# Side-chain substitutions in a minibinder against a Microcoleus helix-turn-helix regulator

The target is a helix-turn-helix transcriptional regulator from Microcoleus, or possibly one domain of it. The site is a mostly helical patch near the start of its chain, where acidic side chains flank a methionine and a tyrosine. All structures and binding outcomes described here come from computation, and none is measured.

Target sequence: MNQEVRDLYEMSLAEIREYRGFSRRELSLQLTGKVSEDTLYSIEKRKQKPRVDTAIAICTALNISLKQFCHSIGLDVSGLVDDYVPPRDS

Starting minibinder, 94 residues: SEEERRERRRVRRLARQVRAGSAAYLRRALEVRRAGSAEERAALIERYRQARRDALLPYFRLLRALKRRGDRRAYRRLKRRFKRLHRRLARLVR

This is the structural model for those sequences.
């Protein structure tokens, strides 16, 4: 397992965002303003669960898996099947 | 107790890591600030970003360790000091 993946596993969403070098404002701007700073704060504090499209956009901007994202906001991901990994030499 | 002594040692180790990480973070930020060209700045910026990440990790760990111990005074002091450094260096590099 990649050491960075192990380190990210310990982090909340806010910590991951800071670790990736984003303020909430900067991340909101990266998401073209479709996710406001207030919405990001609410998601980080676990007061609001994101829509799936919002979650995907955040994961893309932070370069983390959806599984890691869900874990970082306190969701139980232990029952999830790992992603299909296509063969390298197709 | 032995558990308390072990946790105090862990906190001291993390504090050393935060101090060392903070120093490196500051050093890399100053290098970026002093860059004499856009090319030199571009070469230094990723090292600065890595130093930031290297400082943040033990900082997050130390905050959690202090919270677990109930040391609210040390927790607040660390958070305040590190956030001040972080904001200052972000402005410096901007």
């Amino acid at each position: 397992m990649n050491q960075e993946v192990r380190d990210l596993y310990e982090m909340s969403l806010a910590e991951i965002r800071e670790y990736r070098g984003f303020s909430r404002r900067e991340l909101s701007l990266q998401l073209t303003g479709k996710v406001s700073e207030d919405t990001l704060y609410s998601i980080e504090k676990r007061k609001q669960k994101p829509r799936v499209d919002t979650a995907i956009a955040i994961c893309t901007a932070l370069n983390i898996s959806l599984k890691q994202f869900c874990h970082s906001i306190g969701l139980d991901v232990s029952g999830l099947v790992d992603d299909y990994v296509p063969p390298r030499d197709s | 107790s032995e558990e308390e002594r072990r946790e105090r040692r862990r906190v001291r180790r993390l504090a050393r890591q935060v101090r060392a990480g903070s120093a490196a973070y500051l050093r890399r930020a100053l290098e970026v600030r002093r860059a004499g060209s856009a090319e030199e700045r571009a070469a230094l910026i990723e090292r600065y970003r890595q130093a930031r990440r290297d400082a943040l990790l033990p900082y997050f760990r130390l905050l959690r360790a202090l919270k677990r111990r109930g040391d609210r005074r040390a927790y607040r002091r660390l958070k305040r000091r590190f956030k001040r450094l972080h904001r200052r260096l972000a402005r410096l590099v901007r």

The binder has three helices and initially meets the target through helix 2. Its R53 and L56 lie against the target's Y19, L57 against D7, and F60 against M11 and E15. Binder R61 forms salt bridges with the target's D7 and E10, and R64 with E10 and E15.

Each mutant is made from the baseline, the best design so far, and compared with it. Substitutions are always in the binder.

## E4->R/V11->A/A24->V

The predicted effect of E4->R/V11->A/A24->V on binding is neutral. All three positions lie in helix 1 and have no lasting contact with the target before or after. The charge reversal and the small changes in bulk appear tolerated together, and the starting design remains the baseline.

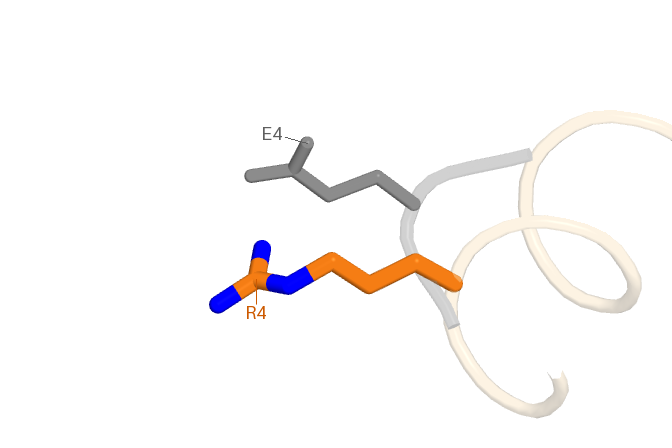
Close-up of E4->R, with the old side chain gray and the new one orange; target residues, blue in these views, are too distant to appear. In every panel, a dashed line is a polar contact in that particular model; the discussion ignores those that don't recur across predictions.

## L56->K/L57->M

L56->K/L57->M leaves a much weaker binder in the prediction. In the baseline, these leucines rest against the target's Y19 and D7, respectively, while the mutant has no reliably modelled position on the target. Lysine might seem suited to an acidic site, but here it replaces a nonpolar partner for an aromatic ring. The flexible methionine may contribute too, and neither is kept.

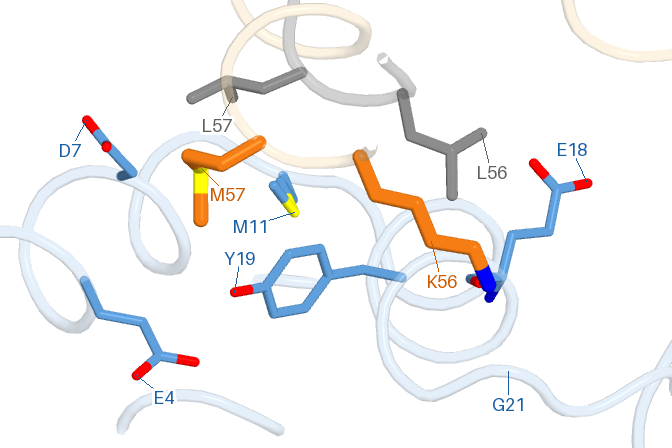
L56->K and L57->M, with target residues including D7, M11, E18 and Y19.

## L78->H/H86->S

With L78->H/H86->S present, the binder's hold on the target is predicted to tighten. Neither helix 3 position makes steady contact with the target in either form, but contacts appear elsewhere. Binder R52 hydrogen-bonds to the backbone of the target's E18, K83 forms a salt bridge with that glutamate, and L57 now reaches Y19.

The substitutions may alter how helix 3 sits against the rest of the binder, though neither can be credited alone. This mutant becomes the baseline.

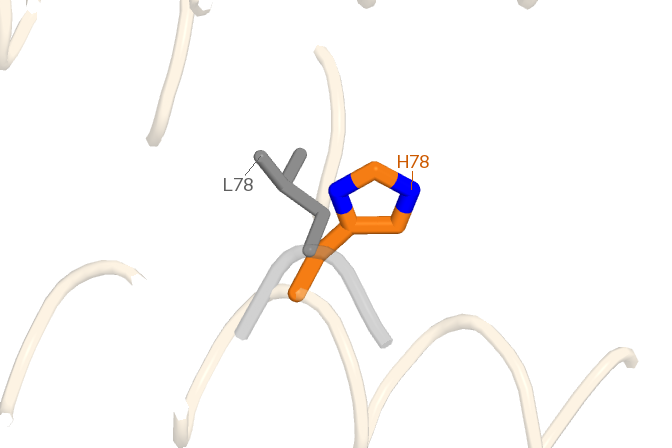
L78->H, with no target residue near enough to draw.

## L56->I/F60->L/R64->F

The predicted effect of L56->I/F60->L/R64->F is strongly negative, and the complex can no longer be modelled with confidence. In the baseline, L56 meets the target's Y19, F60 spans M11, E15, E18 and Y19, and R64 pairs with E10 and E15.

All the replacements are hydrophobic, but that says little about fit. Isoleucine branches closer to the backbone than leucine, leucine lacks phenylalanine's broad face, and phenylalanine cannot form salt bridges. The baseline stays.

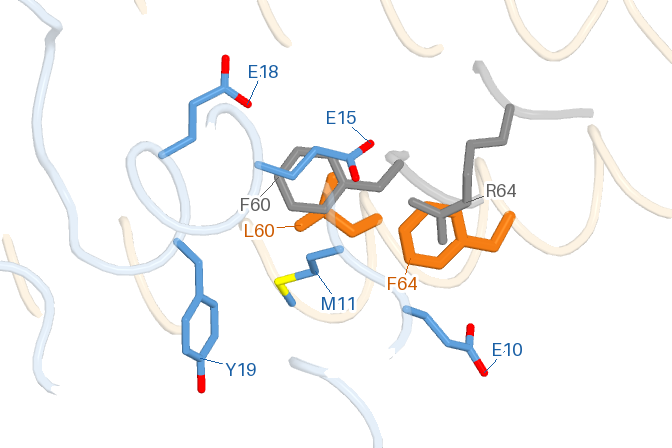
F60->L and R64->F beside the target's E10, M11, E15, E18 and Y19.

## V11->A/L14->A

V11->A/L14->A is expected to leave a far weaker binder. Neither helix 1 position is in steady contact with the target before or after, so the interface offers no explanation. V11->A also appeared in the neutral first mutant. Trimming two hydrophobic side chains a helical turn apart may loosen the binder's own packing, and the pair is dropped.

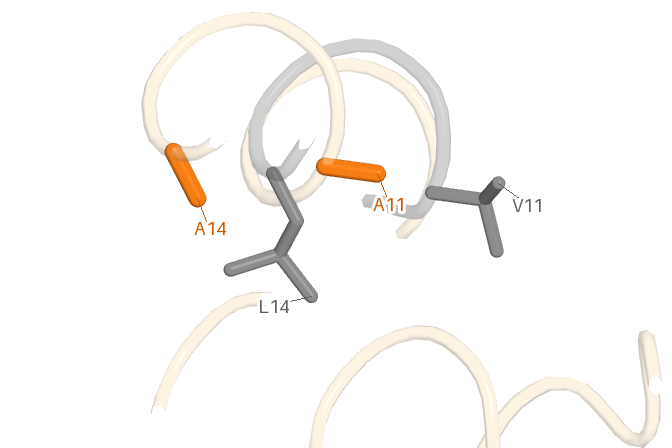
V11->A and L14->A, with no target residue in range.

## A20->E/R47->E

With A20->E/R47->E present, the modelled hold on the target stays about the same. Position 20 in helix 1 and position 47 in helix 2 remain outside the interface, which probably explains why added negative charge is tolerated against an acidic site. The baseline is unchanged.

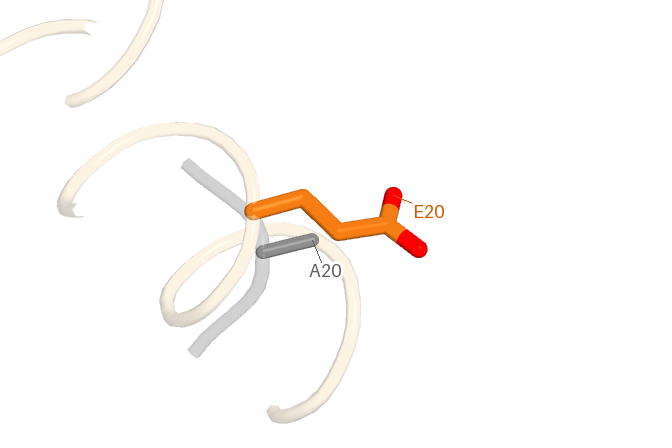
A20->E, with no target residue close enough to show.

## L56->A/Y59->A

The computed effect of L56->A/Y59->A on binding is sharply negative, with no dependable bound arrangement. Alanine has too little reach to reproduce L56's contact with the target's Y19. Binder Y59 has no steady target contact in the baseline, though it could support neighbouring side chains. Either truncation may be responsible, and both are discarded.

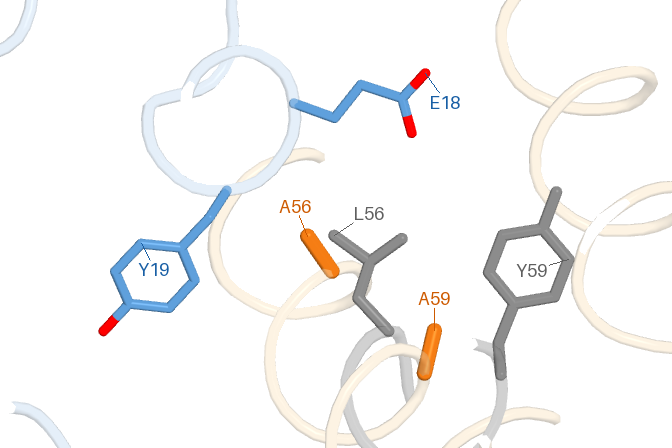
L56->A and Y59->A near the target's E18 and Y19.

## Y59->R/F60->I

Y59->R/F60->I leaves the binder much weaker by prediction, and its placement becomes uncertain. Of the two original residues, only F60 engages the target, covering the patch from M11 to Y19. Isoleucine is nonpolar but probably too compact to cover the same surface. Position 59 changes too, so the loss cannot be assigned to the phenylalanine alone. The baseline stands.

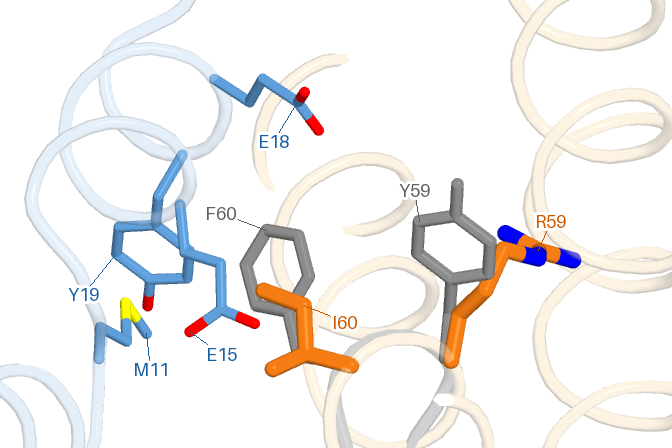
Y59->R and F60->I, laid onto the baseline's pose, with the target's M11, E15, E18 and Y19.

## L57->I/F60->Q/R64->A

With L57->I/F60->Q/R64->A present, the binder's hold is predicted to loosen greatly, and no convincing complex emerges. Isoleucine reshapes the side chain that meets the target's D7 and Y19, glutamine puts a polar amide where a ring lay against M11, and alanine cannot pair with E10 or E15. Packing and charge pairing are altered together, so their shares are unknown. The mutant is set aside.

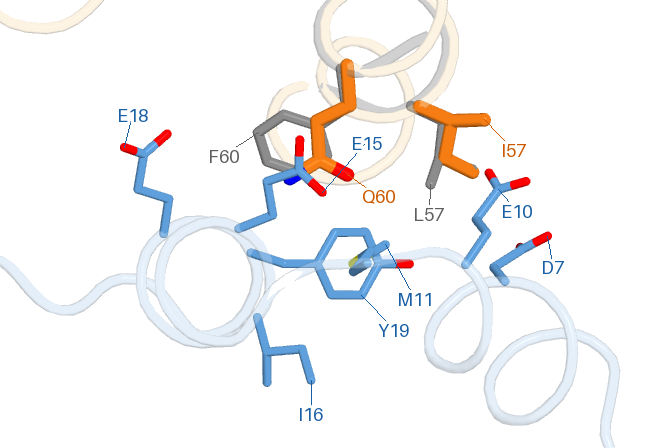
L57->I and F60->Q, superimposed on the baseline's pose, with target residues including D7, M11, E15 and Y19.

## L56->Q/Y75->R/S86->D

The predicted effect of L56->Q/Y75->R/S86->D is strongly negative, although the binder can still be placed on the target. Q56 keeps the leucine's contact with the target's Y19 and adds a hydrogen bond to the E18 backbone, while binder R64 gains packing against E10. Positions 75 and 86 in helix 3 stay out of steady contact.

The contacts do not account for the loss. Partly burying a polar amide may cost more than its hydrogen bond returns, or the helix 3 substitutions may disturb the fold. Added contacts need not mean better predicted binding, and the baseline is retained.

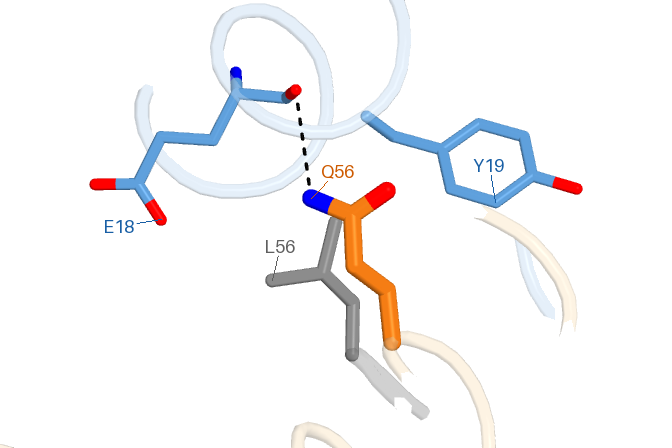
L56->Q beside the target's E18 and Y19.

## L56->Y/L57->Q/F60->R

L56->Y/L57->Q/F60->R is predicted to leave a far weaker binder, with no well-defined position on the target. All three original side chains touch the target's Y19, with L57 also meeting D7 and F60 covering M11. Their replacements bring a bulky phenol, an amide and a charge into this nonpolar cluster, probably spoiling its fit. None is carried forward.

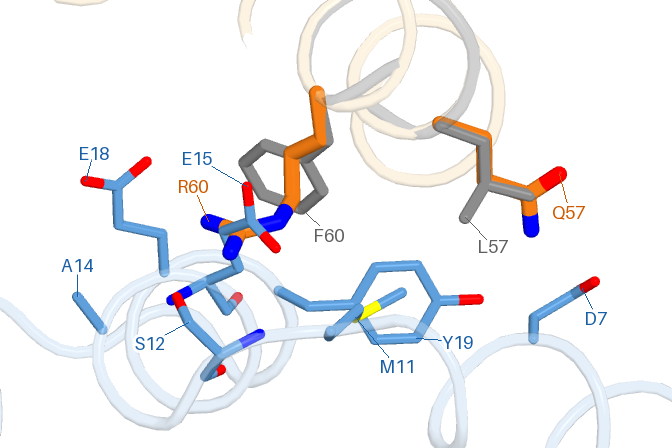
L57->Q and F60->R, overlaid on the baseline's pose, with target residues including D7, M11, E15 and Y19.

## F60->R/R61->H/R64->K

With F60->R/R61->H/R64->K present, the computed hold loosens drastically and the docking is unreliable. Besides losing the F60 ring, the mutant alters the arginines that pair with the target's D7, E10 and E15. Histidine is shorter and usually uncharged. Lysine keeps the charge but lacks arginine's flat guanidinium group, which can hydrogen-bond in several directions. A new arginine at 60 apparently does not compensate, so the baseline remains.

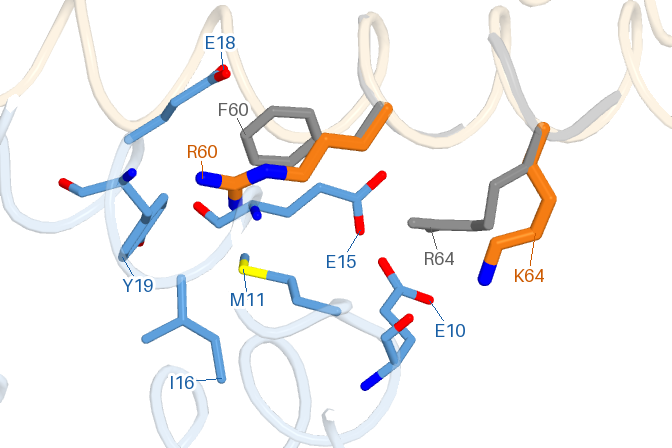
F60->R and R64->K, laid onto the baseline's pose, with target residues including E10, M11, E15 and Y19.

## L57->P/R64->K/K83->I

The modelled effect of L57->P/R64->K/K83->I is severely negative, and no trustworthy complex is found. Proline removes the leucine that meets the target's D7 and Y19, and may distort helix 2, especially with the binder's P58 next door. Isoleucine at 83 cannot keep the salt bridge to the target's E18. With these changes alongside, the mutant says little about whether lysine could serve E10 and E15 from position 64. It is not kept.

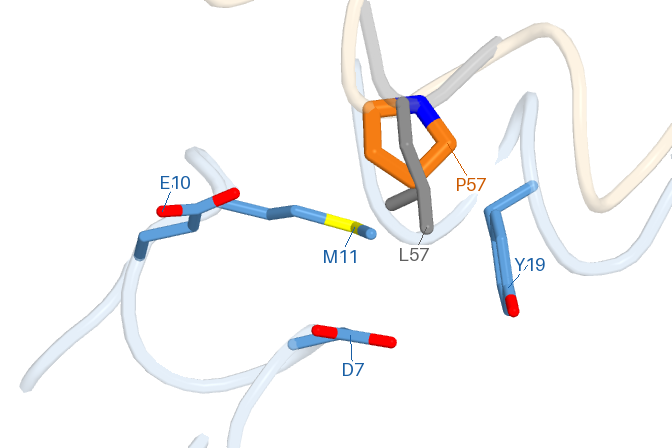
L57->P, superimposed on the baseline's pose, with the target's D7, E10, M11 and Y19.

## L14->A/R27->A/A65->V

L14->A/R27->A/A65->V leaves a stronger binder in the prediction. Positions 14 and 27 in helix 1 and 65 in helix 2 have no steady target contact before or after. However, binder L57 now also touches the target's L8, and R61 settles against Q3 and D7. A small shift in the binder's seating could explain this, though no single substitution can take the credit.

L14->A accompanied a large predicted loss when paired with V11->A, so leucine at 14 is apparently dispensable in some contexts, here with V11 intact. This mutant is the new baseline.

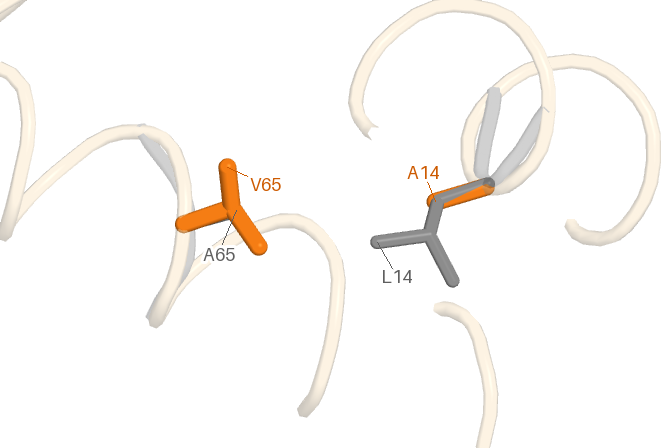
L14->A and A65->V, with the previous binder laid onto the new pose and no target residue in range.

## A20->E/R49->H/L63->N

With A20->E/R49->H/L63->N present, the binder's predicted hold is essentially unchanged. None of these positions engages the target before or after, although 49 and 63 lie on helix 2. Binder F60 picks up a contact with the target's Y19 that the current baseline lacks, without an evident benefit. The baseline is kept.

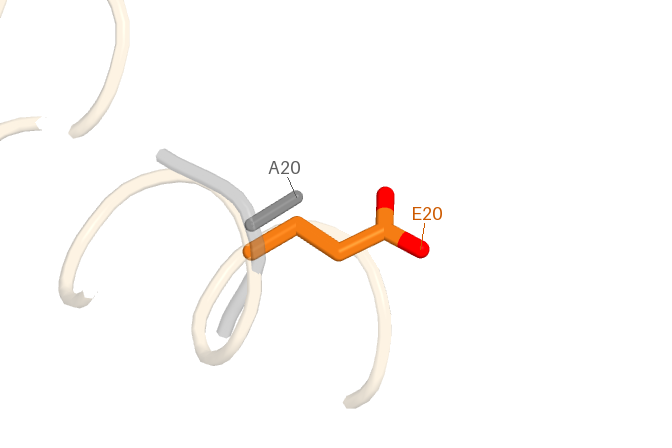
A20->E, with no target residue nearby to draw.

## R53->W/L57->W

The predicted effect of R53->W/L57->W is strongly negative, leaving the bound arrangement in doubt. In the baseline, R53 lies along the target's Y19, and L57 fits against D7, L8 and Y19. Tryptophan offers more surface, but two large, rigid side chains a turn apart may crowd the site and hold helix 2 away. Neither is adopted.

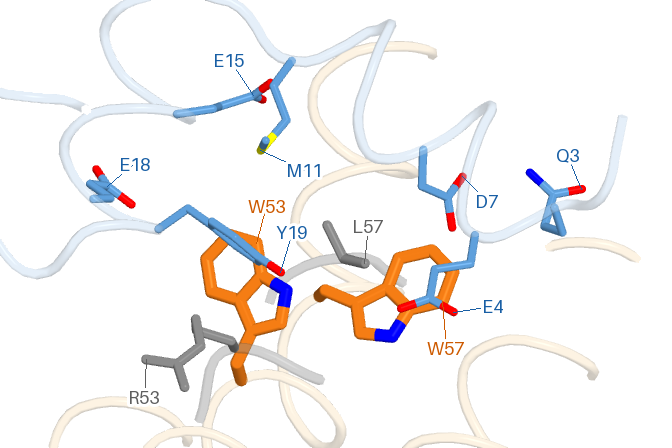
R53->W and L57->W, overlaid on the baseline's pose, with target residues including Q3, D7, M11 and Y19.

## R47->E/D54->N/H78->L

R47->E/D54->N/H78->L is expected to leave a weaker binder. None of the positions touches the target steadily in either form, so direct contacts do not explain the decline. R47->E was part of an earlier neutral mutant, which points toward the other two. H78->L reverses an adopted substitution, consistent with a benefit from histidine, but D54->N on helix 2 could also be the cause. The baseline stays.

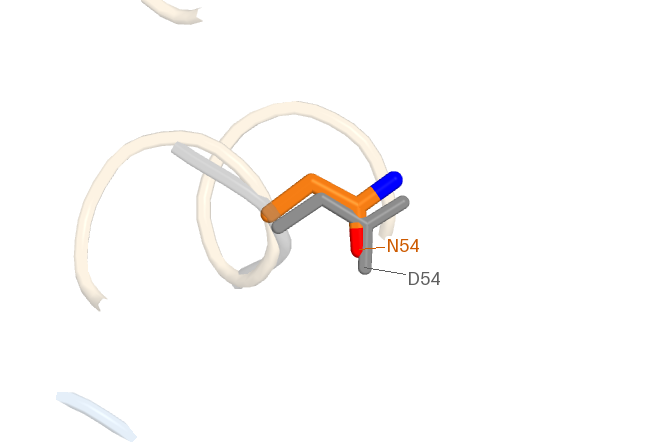
D54->N, with no target residue close enough to appear.

## The resulting design

The best design overall carries L14->A/R27->A/A65->V/L78->H/H86->S. It is predicted to bind better than the starting design, and its interface is modelled with confidence.

Final sequence: SEEERRERRRVRRAARQVRAGSAAYLARALEVRRAGSAEERAALIERYRQARRDALLPYFRLLRVLKRRGDRRAYRRHKRRFKRLSRRLARLVR

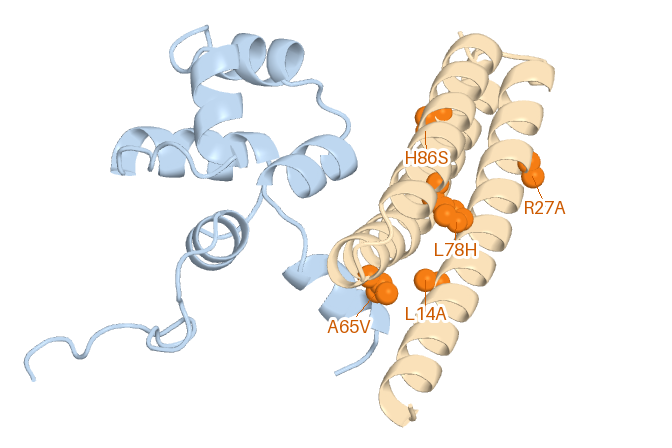
The final complex, with the target pale blue, the binder pale orange and side chains that differ from the start as orange spheres.

## What this target asks of a binder

The predictions favor a nonpolar centre on helix 2. Binder L56 meets the target's Y19, L57 fits against D7, L8 and Y19, and the ring of F60 covers M11 and E15. The long side chain of R53 also lies against Y19.

Around that centre, they favor long, basic side chains. Binder R61 pairs with the target's D7 and touches Q3, R64 pairs with E10 and E15, and K83 reaches from helix 3 to E18, whose backbone accepts a hydrogen bond from R52.

The predictions argue against shrinking, enlarging or adding polarity to the central residues, placing proline among them, or giving up the surrounding salt bridges. Every mutant that alters L56, L57 or F60 fares far worse, although each carries several substitutions, so individual requirements remain inferences. Both predicted gains come from positions with no steady target contact, yet such positions can also do harm, as when V11 and L14 are trimmed together. The favored approach is to preserve the contact face and vary the structure supporting it with care.